# Side-chain substitutions in a minibinder against a small CPxCG-related zinc finger protein

The target was a small CPxCG-related zinc finger protein.

Target sequence: MACSLCRSEQLAFPVPDVAREHLPDDRPGAALCTRCLAVEPVDDPPPERPVFSGSIPGFPDGEAGAIVACLFALVDSLALYRAEISALASEAERRGVDVLLLVDRLASTDGVEPYFDVSRRSRQLAQLLYE

Starting binder sequence: DEEIIEKLVEKLLEKFKGEFDSAEKMAEDIKEEVKKFIEEPTFRVVQEGSKYVYLYVYQDGELLLAVTLVKNDEGKWSLDDIEVPFGLKNYPNN

Predicted structure:
Amino acid sequence: MACSLCRSEQLAFPVPDVAREHLPDDRPGAALCTRCLAVEPVDDPPPERPVFSGSIPGFPDGEAGAIVACLFALVDSLALYRAEISALASEAERRGVDVLLLVDRLASTDGVEPYFDVSRRSRQLAQLLYE
Amino acid sequence: DEEIIEKLVEKLLEKFKGEFDSAEKMAEDIKEEVKKFIEEPTFRVVQEGSKYVYLYVYQDGELLLAVTLVKNDEGKWSLDDIEVPFGLKNYPNN
Repeated sequence: MACSLCRSEQLAFPVPDVAREHLPDDRPGAALCTRCLAVEPVDDPPPERPVFSGSIPGFPDGEAGAIVACLFALVDSLALYRAEISALASEAERRGVDVLLLVDRLASTDGVEPYFDVSRRSRQLAQLLYE
Repeated sequence: DEEIIEKLVEKLLEKFKGEFDSAEKMAEDIKEEVKKFIEEPTFRVVQEGSKYVYLYVYQDGELLLAVTLVKNDEGKWSLDDIEVPFGLKNYPNN
């Protein structure tokens, strides 16, 4: 699968039940770009999640990784999805993931060039999540 | 109508270029511009932390657009972004 923004490899995964209500699309899956972190809806996801960290150094694995990917789907439309992003961040943090720290780490990871403005969105996220 | 919304977005981006002293005044001025394009709009204003103000524009209970205002390090406010739910930017059309 190839990312529609940057044509890099994508990792398709089933949308976790805890994330489903927060996404504006009801397709059962999503695909995370391994380079730009853009996320696209997918009709026929694989039944099992990939090992995210195998393709994206430092990316969370398991359900937490899928939740973070869903958050990345929304982060560049933050004004529209403030409540959904906050809920997804809370679910990720319950599973041991610090979203702000992760975004900063991914931005400095070789081979990762986020599709969103990391410094701008990190400042917005900090205000949204911690006031 | 998408065409009316697109013209409104264009007008707001042009008219509210630059820096302003008050987010409250900016939001009121933006509401006045919206009223020129949208019949009977309603509004919700949300302050998130000390640096962000969001202005939401509705008609008949439907969200039409969201305006983000941001405060810089010098205490001046500017228009940061305008987001429109129809014709979404969240997958992968950013």

All structures and effects described here were computed, and none was measured by experiment.

## Mutant 1: D81->E

In the starting design, the first template, D81 on strand 4 formed a salt bridge with target R120. The main point about D81->E was that it strengthened the predicted interaction. The longer side chain paired with target R121 instead, and its reach may have suited this arginine-rich helix. The mutant became the template.

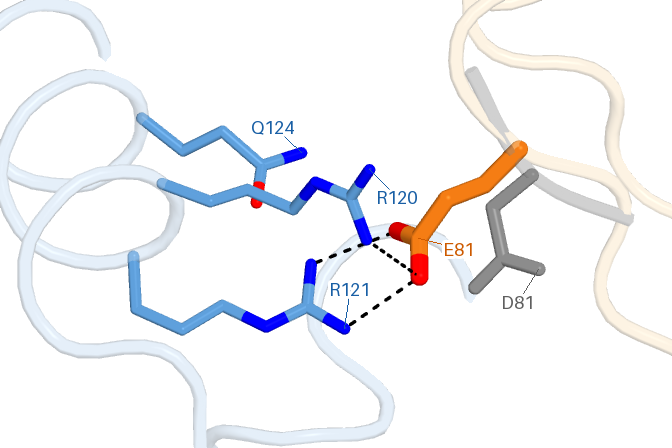
D81->E near target R120, R121 and Q124, with the old side chain gray, the new one orange and target residues blue. These views use one predicted model apiece and draw its polar contacts as dashes; the text counts only contacts that most of the models share.

## Mutant 2: L63->W

Binder L63, on strand 3, only grazed target L80. Its replacement by tryptophan registered as a large predicted regression from the template. W63 and binder L88 came to rest against target L80, but binder E83 lost that contact and binder Y56 lost its hydrogen bond to target R82. The bulky ring probably disturbed its neighbours, and leucine was kept.

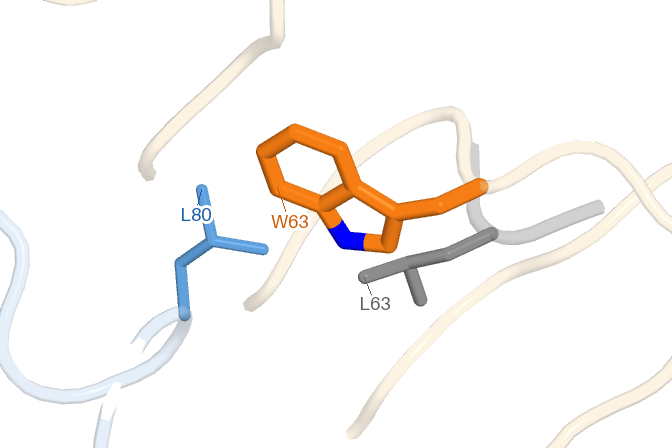
L63->W beside target L80.

## Mutant 3: E83->Q

On strand 4, binder E83 lay against target S77, A79 and L80 and hydrogen-bonded to the A79 backbone. Once E83->Q was made, the binder was predicted to grip more tightly than the template.

Q83 bonded to the backbone of both target D76 and A79. The binder shifted, bringing its P85 against target L80 and its N90 into hydrogen bonds with target D76, while its Y91 lost contacts. An amide can donate a hydrogen bond to a backbone carbonyl, as a carboxylate cannot, and removing a charge near the acidic D76 may also have helped. This mutant, carrying E81 and Q83, became the template.

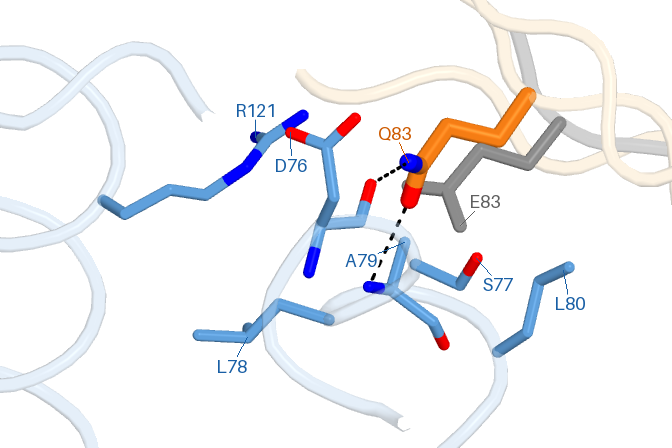
E83->Q with target D76, S77, A79 and L80.

## Mutant 4: Y56->M

Binder Y56, on strand 2, hydrogen-bonded to target R82 and the backbone of target A79. What mattered about Y56->M was that it weakened the modelled interaction. Methionine merely brushed target A79, L80 and R82, and the missing hydroxyl was a likely cause of the loss. Tyrosine stayed.

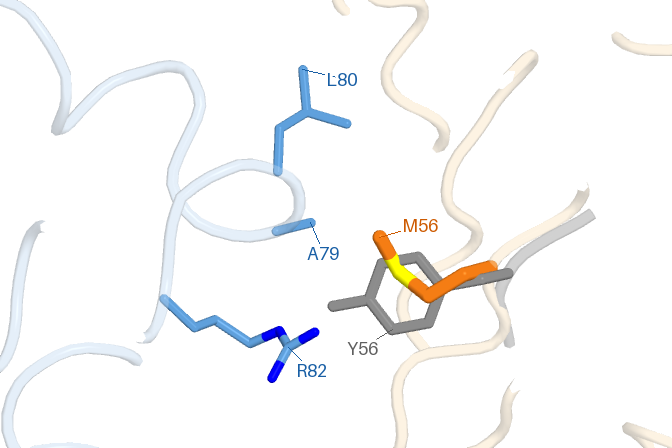
Y56->M near target A79, L80 and R82.

## Mutant 5: P92->Y

Binder P92, on strand 5, made marginal contact with target R120. Tyrosine here counted as a computed step back from the template and was not kept. The ring did settle against R120, so the contacts did not explain the result. The backbone restraint of proline may have been worth more than the added surface.

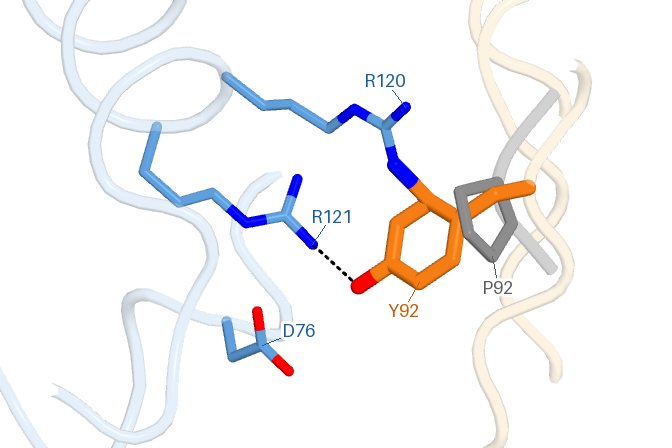
P92->Y with target D76, R120 and R121.

## Mutant 6: P85->A

The binder's loop residue P85 rested on target L80. With alanine in its place, the binder was expected to hold more loosely than the template. A85 hardly reached L80, and the binder moved, gaining contacts through its Y91 but losing the bonds from its N90 to target D76. Proline, which was retained, probably both covered the leucine and shaped the loop leading to N90.

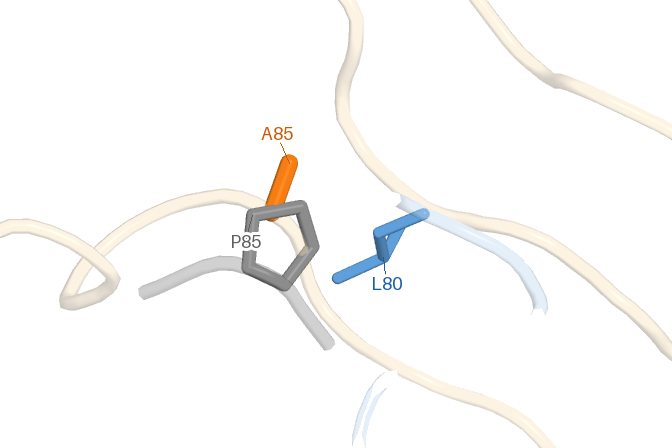
P85->A beside target L80.

## Mutant 7: G49->R

Binder G49, in the loop between strands 1 and 2, scarcely met target Q127 and E131. The upshot of G49->R was that it left the predicted interaction about the same. Arginine lay along both residues, formed a salt bridge with E131 and bonded to the backbone of target Q127 and Y130. Binder V46 and Y56, however, lost contact with target R82, which may have cancelled the gain. The template stood.

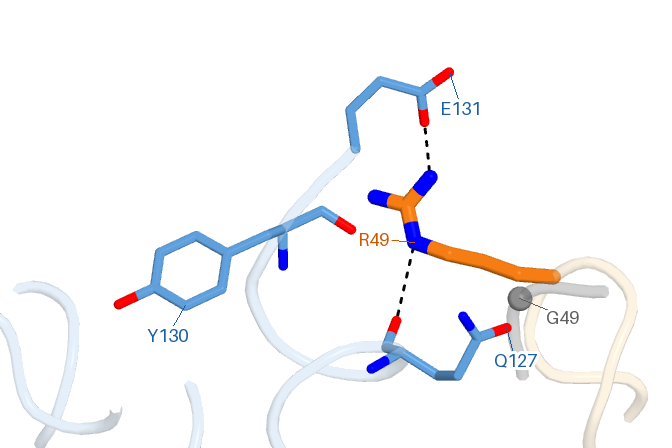
G49->R with target Q127, Y130 and E131.

## Mutant 8: E81->D

Binder E81 formed a salt bridge with target R121. Restoring aspartate, now alongside Q83, amounted to a large predicted regression. D81 still paired with R121, but the binder shifted and its N90 let go of target D76. The value of glutamate therefore seemed to lie in its length, which may have let the bridge form without displacing the rest of the interface. E81 was kept.

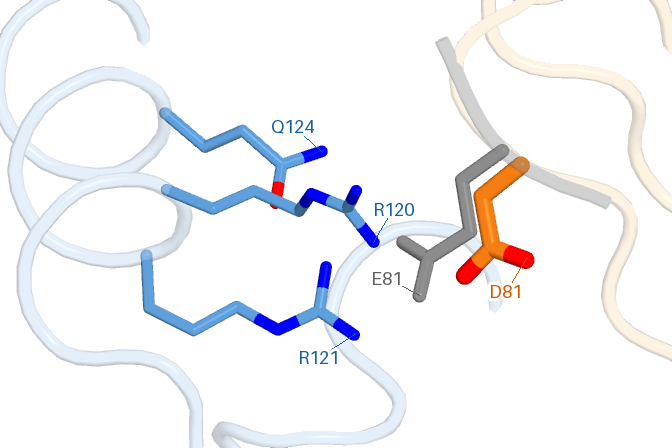
E81->D near target R120, R121 and Q124.

## Mutant 9: A66->F

Binder A66, on strand 3, lay just within reach of target A79 and L80. Once it became phenylalanine, the modelled grip was far looser than the template's. The ring pressed on A79, while binder V46 and Y56 lost target R82 and binder N90 lost the backbone of target D76. A large side chain probably acted as a wedge here, and alanine stayed.

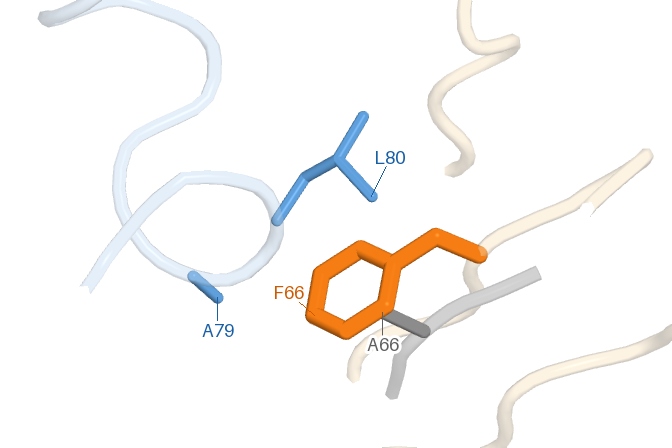
A66->F beside target A79 and L80.

## Mutant 10: Y56->Q

Glutamine next replaced binder Y56, the partner of target R82 and the A79 backbone. The essential result was a weaker predicted interaction, and the template was unchanged. Q56 bonded to the backbone of target A79 and L80 but no longer to R82. Taken with the methionine mutant, this suggested that backbone bonding alone could not replace tyrosine's combination of ring and hydroxyl.

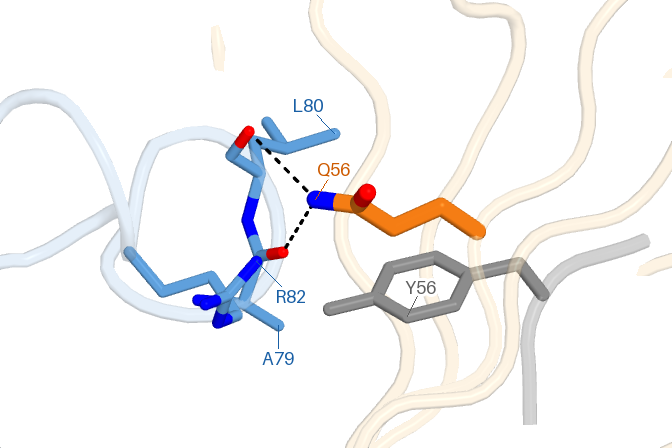
Y56->Q near target A79, L80 and R82.

## Mutant 11: E48->S

On strand 1, binder E48 formed a salt bridge with target R82 and leaned on target L128. Serine registered as essentially no predicted change and was not carried forward. S48 only skimmed target Q127 and L128, while binder Q83 gained contact with target A79. The bridge apparently contributed little on balance, as often happens when water competes for the charges.

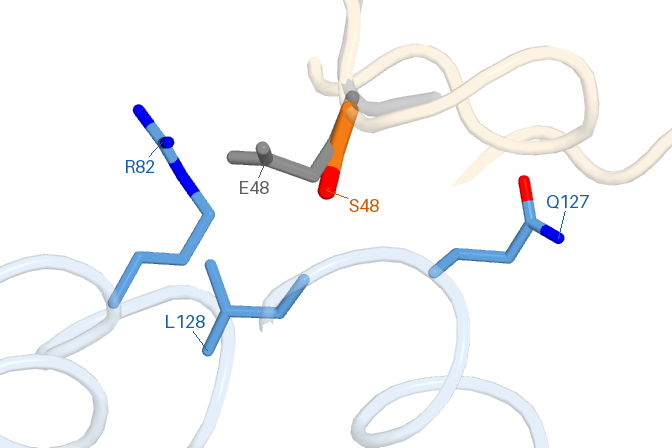
E48->S with target R82, Q127 and L128.

## Mutant 12: V84->A

Binder V84, on strand 4, had no lasting contact with the target. After V84->A, the binder was predicted to hold about as tightly as the template. Alanine made only glancing contact with target L80, so the position seemed to have little part in recognition. Valine remained.

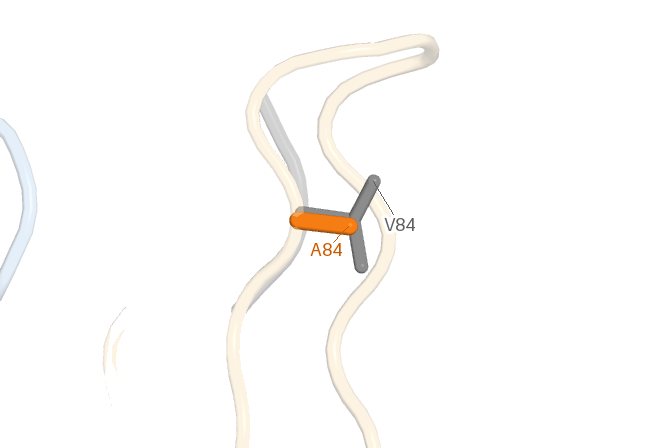
V84->A, with no target residue near enough to be drawn.

## Mutant 13: K51->L

The binder's loop residue K51 lay against target Q127 and bonded to it through the backbone. The point to note about K51->L was that it left the computed interaction much as it was. Leucine preserved both contacts, presumably because neither needed a positive charge. The template kept lysine.

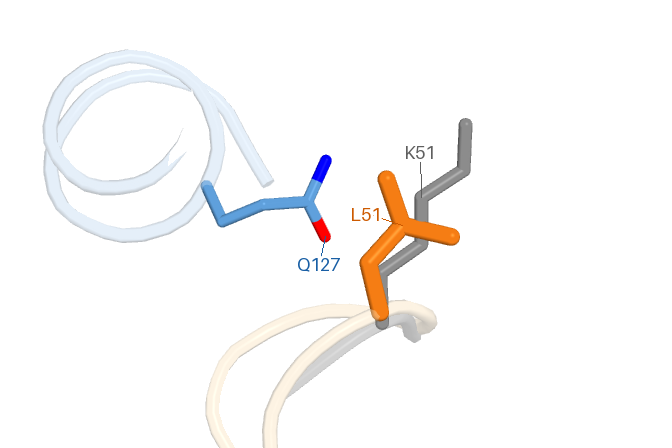
K51->L beside target Q127.

## Mutant 14: L63->S

Binder L63, with its faint contact to target L80, was this time changed to serine. The substitution ranked as a large predicted setback and was dropped. S63 also grazed L80, but the binder moved. Its E81 gained bonds to target R120 and Q124, while its S50 and K51 lost their backbone bonds to target Q127. Since both tryptophan and serine fared badly, a medium-sized hydrophobic side chain was probably needed to support the surrounding binding surface.

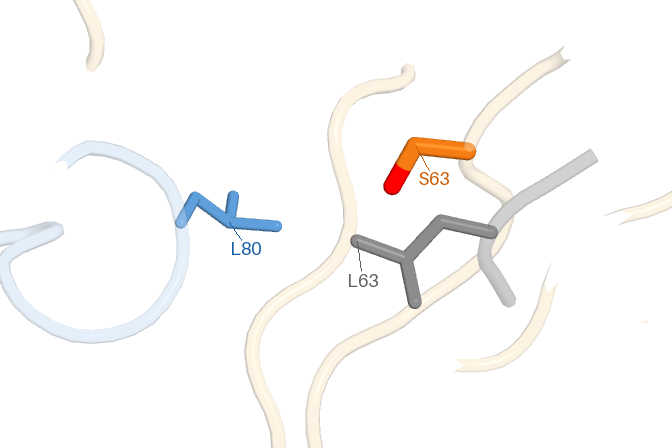
L63->S beside target L80.

## Mutant 15: G49->L

Binder G49 sat at the fringe of target Q127 and E131. With leucine there, the expected grip was looser than the template's. L49 made closer contact with both, but the backbone bonds from binder S50 and K51 to target Q127 disappeared. Leucine may have distorted the loop without offering the polar compensation that arginine did. Glycine stayed.

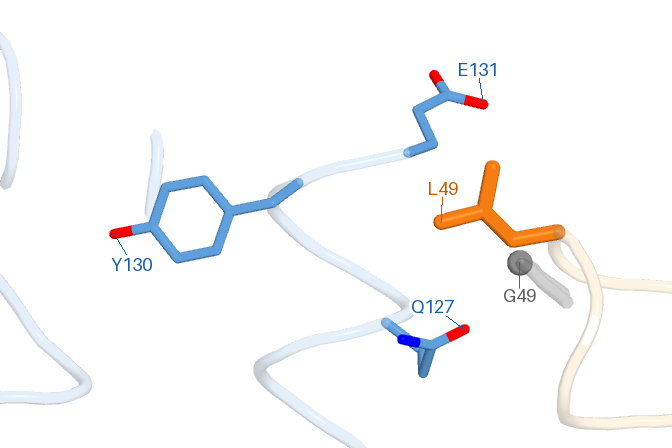
G49->L with target Q127, Y130 and E131.

## Mutant 16: Q83->L

Binder Q83 bonded to the backbone of target D76 and A79 and lay against target S77 and L80. The chief effect of Q83->L was to weaken the predicted interaction. Leucine still met S77 and L80 but could not make the hydrogen bonds, and binder V46, P85 and N90 also lost contacts. The site thus appeared to favor a hydrogen-bonding amide over a side chain that was merely uncharged. Q83 was retained.

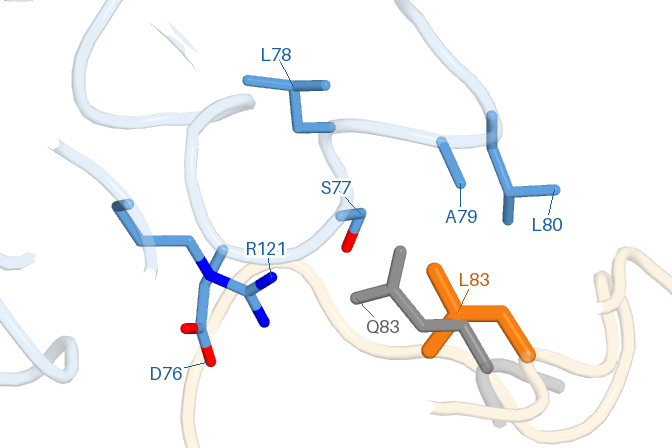
Q83->L with target D76, S77, A79 and L80.

## Mutant 17: S50->D

The binder's loop residue S50 hydrogen-bonded to target E131 and, through the backbone, to target Q127. Aspartate marked a computed decline from the template and was set aside. The backbone bond survived, but D50 placed a negative charge beside E131. Repulsion probably drove the accompanying shift, in which binder P85 left target L80 and binder N90 left target D76.

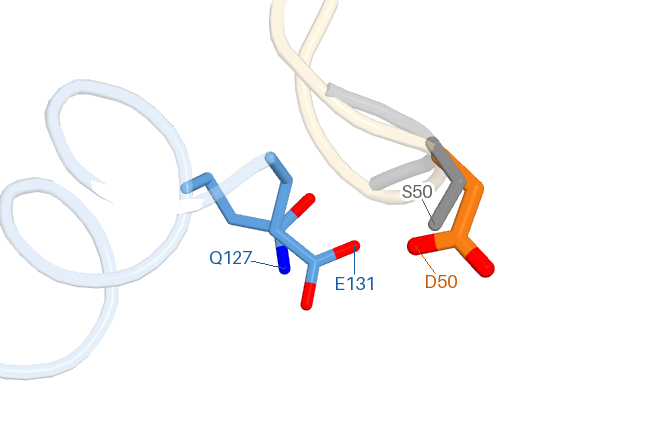
S50->D near target Q127 and E131.

## Mutant 18: K51->R

Binder K51 touched target Q127 and made a backbone bond to it. Once K51->R was made, the modelled grip was about as tight as the template's. Arginine made the same contacts, as leucine had, suggesting that side-chain identity mattered little here. The substitution was not adopted.

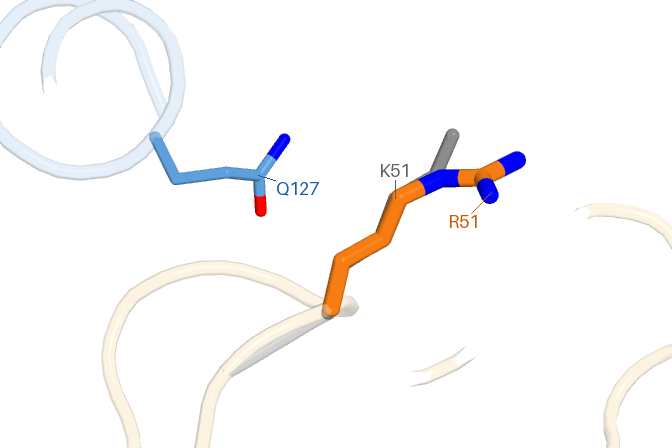
K51->R beside target Q127.

## The design carrying D81->E and E83->Q

Mutant 3 was the best design overall and was predicted to bind far better than the start, with a confidently modelled interface.

Final binder sequence: DEEIIEKLVEKLLEKFKGEFDSAEKMAEDIKEEVKKFIEEPTFRVVQEGSKYVYLYVYQDGELLLAVTLVKNDEGKWSLDEIQVPFGLKNYPNN

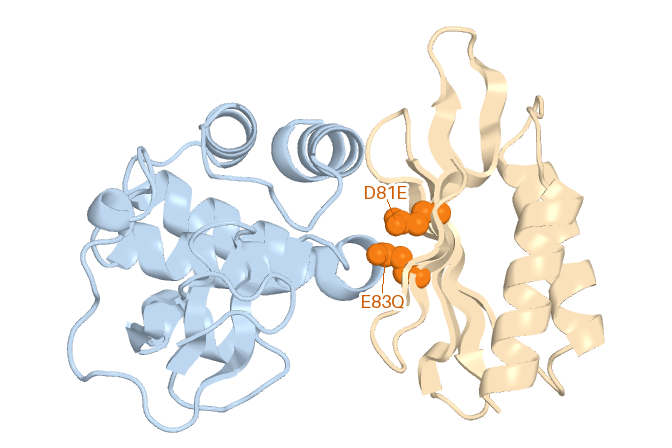
The whole final complex, with the target pale blue, the binder pale orange and the substituted E81 and Q83 as orange spheres.

## What the predictions favored

Around target D76 to R82, the predictions favored a binder that hydrogen-bonded to exposed backbone and fitted closely around L80. On the binder, this meant a neutral amide at position 83, tyrosine at 56 and proline at 85, with N90 placed to reach target D76. Nearby, leucine was preferred at 63 and a small side chain at 66, although neither made much direct contact.

Along target R120 to E131, the favored binder offered acids to the arginines: D80 to R120, and the longer glutamate at 81 to R121. Binder Y52 and Y54 met the helix around target Q124, though these tyrosines, like D80 and N90, were never varied. The binder's loop held target Q127 through backbone bonds, with serine at 50 reaching target E131. Binder positions 48, 51 and 84 tolerated the substitutions tried.

The predictions disfavored bulky aromatics at binder positions 63 and 66, serine at 63, leucine at 49, a shortened acid at 81, a negative charge beside target E131, and the replacements tried for P85 and P92. Added contact at one position was no advantage when it came with the loss of the surrounding hydrogen bonds.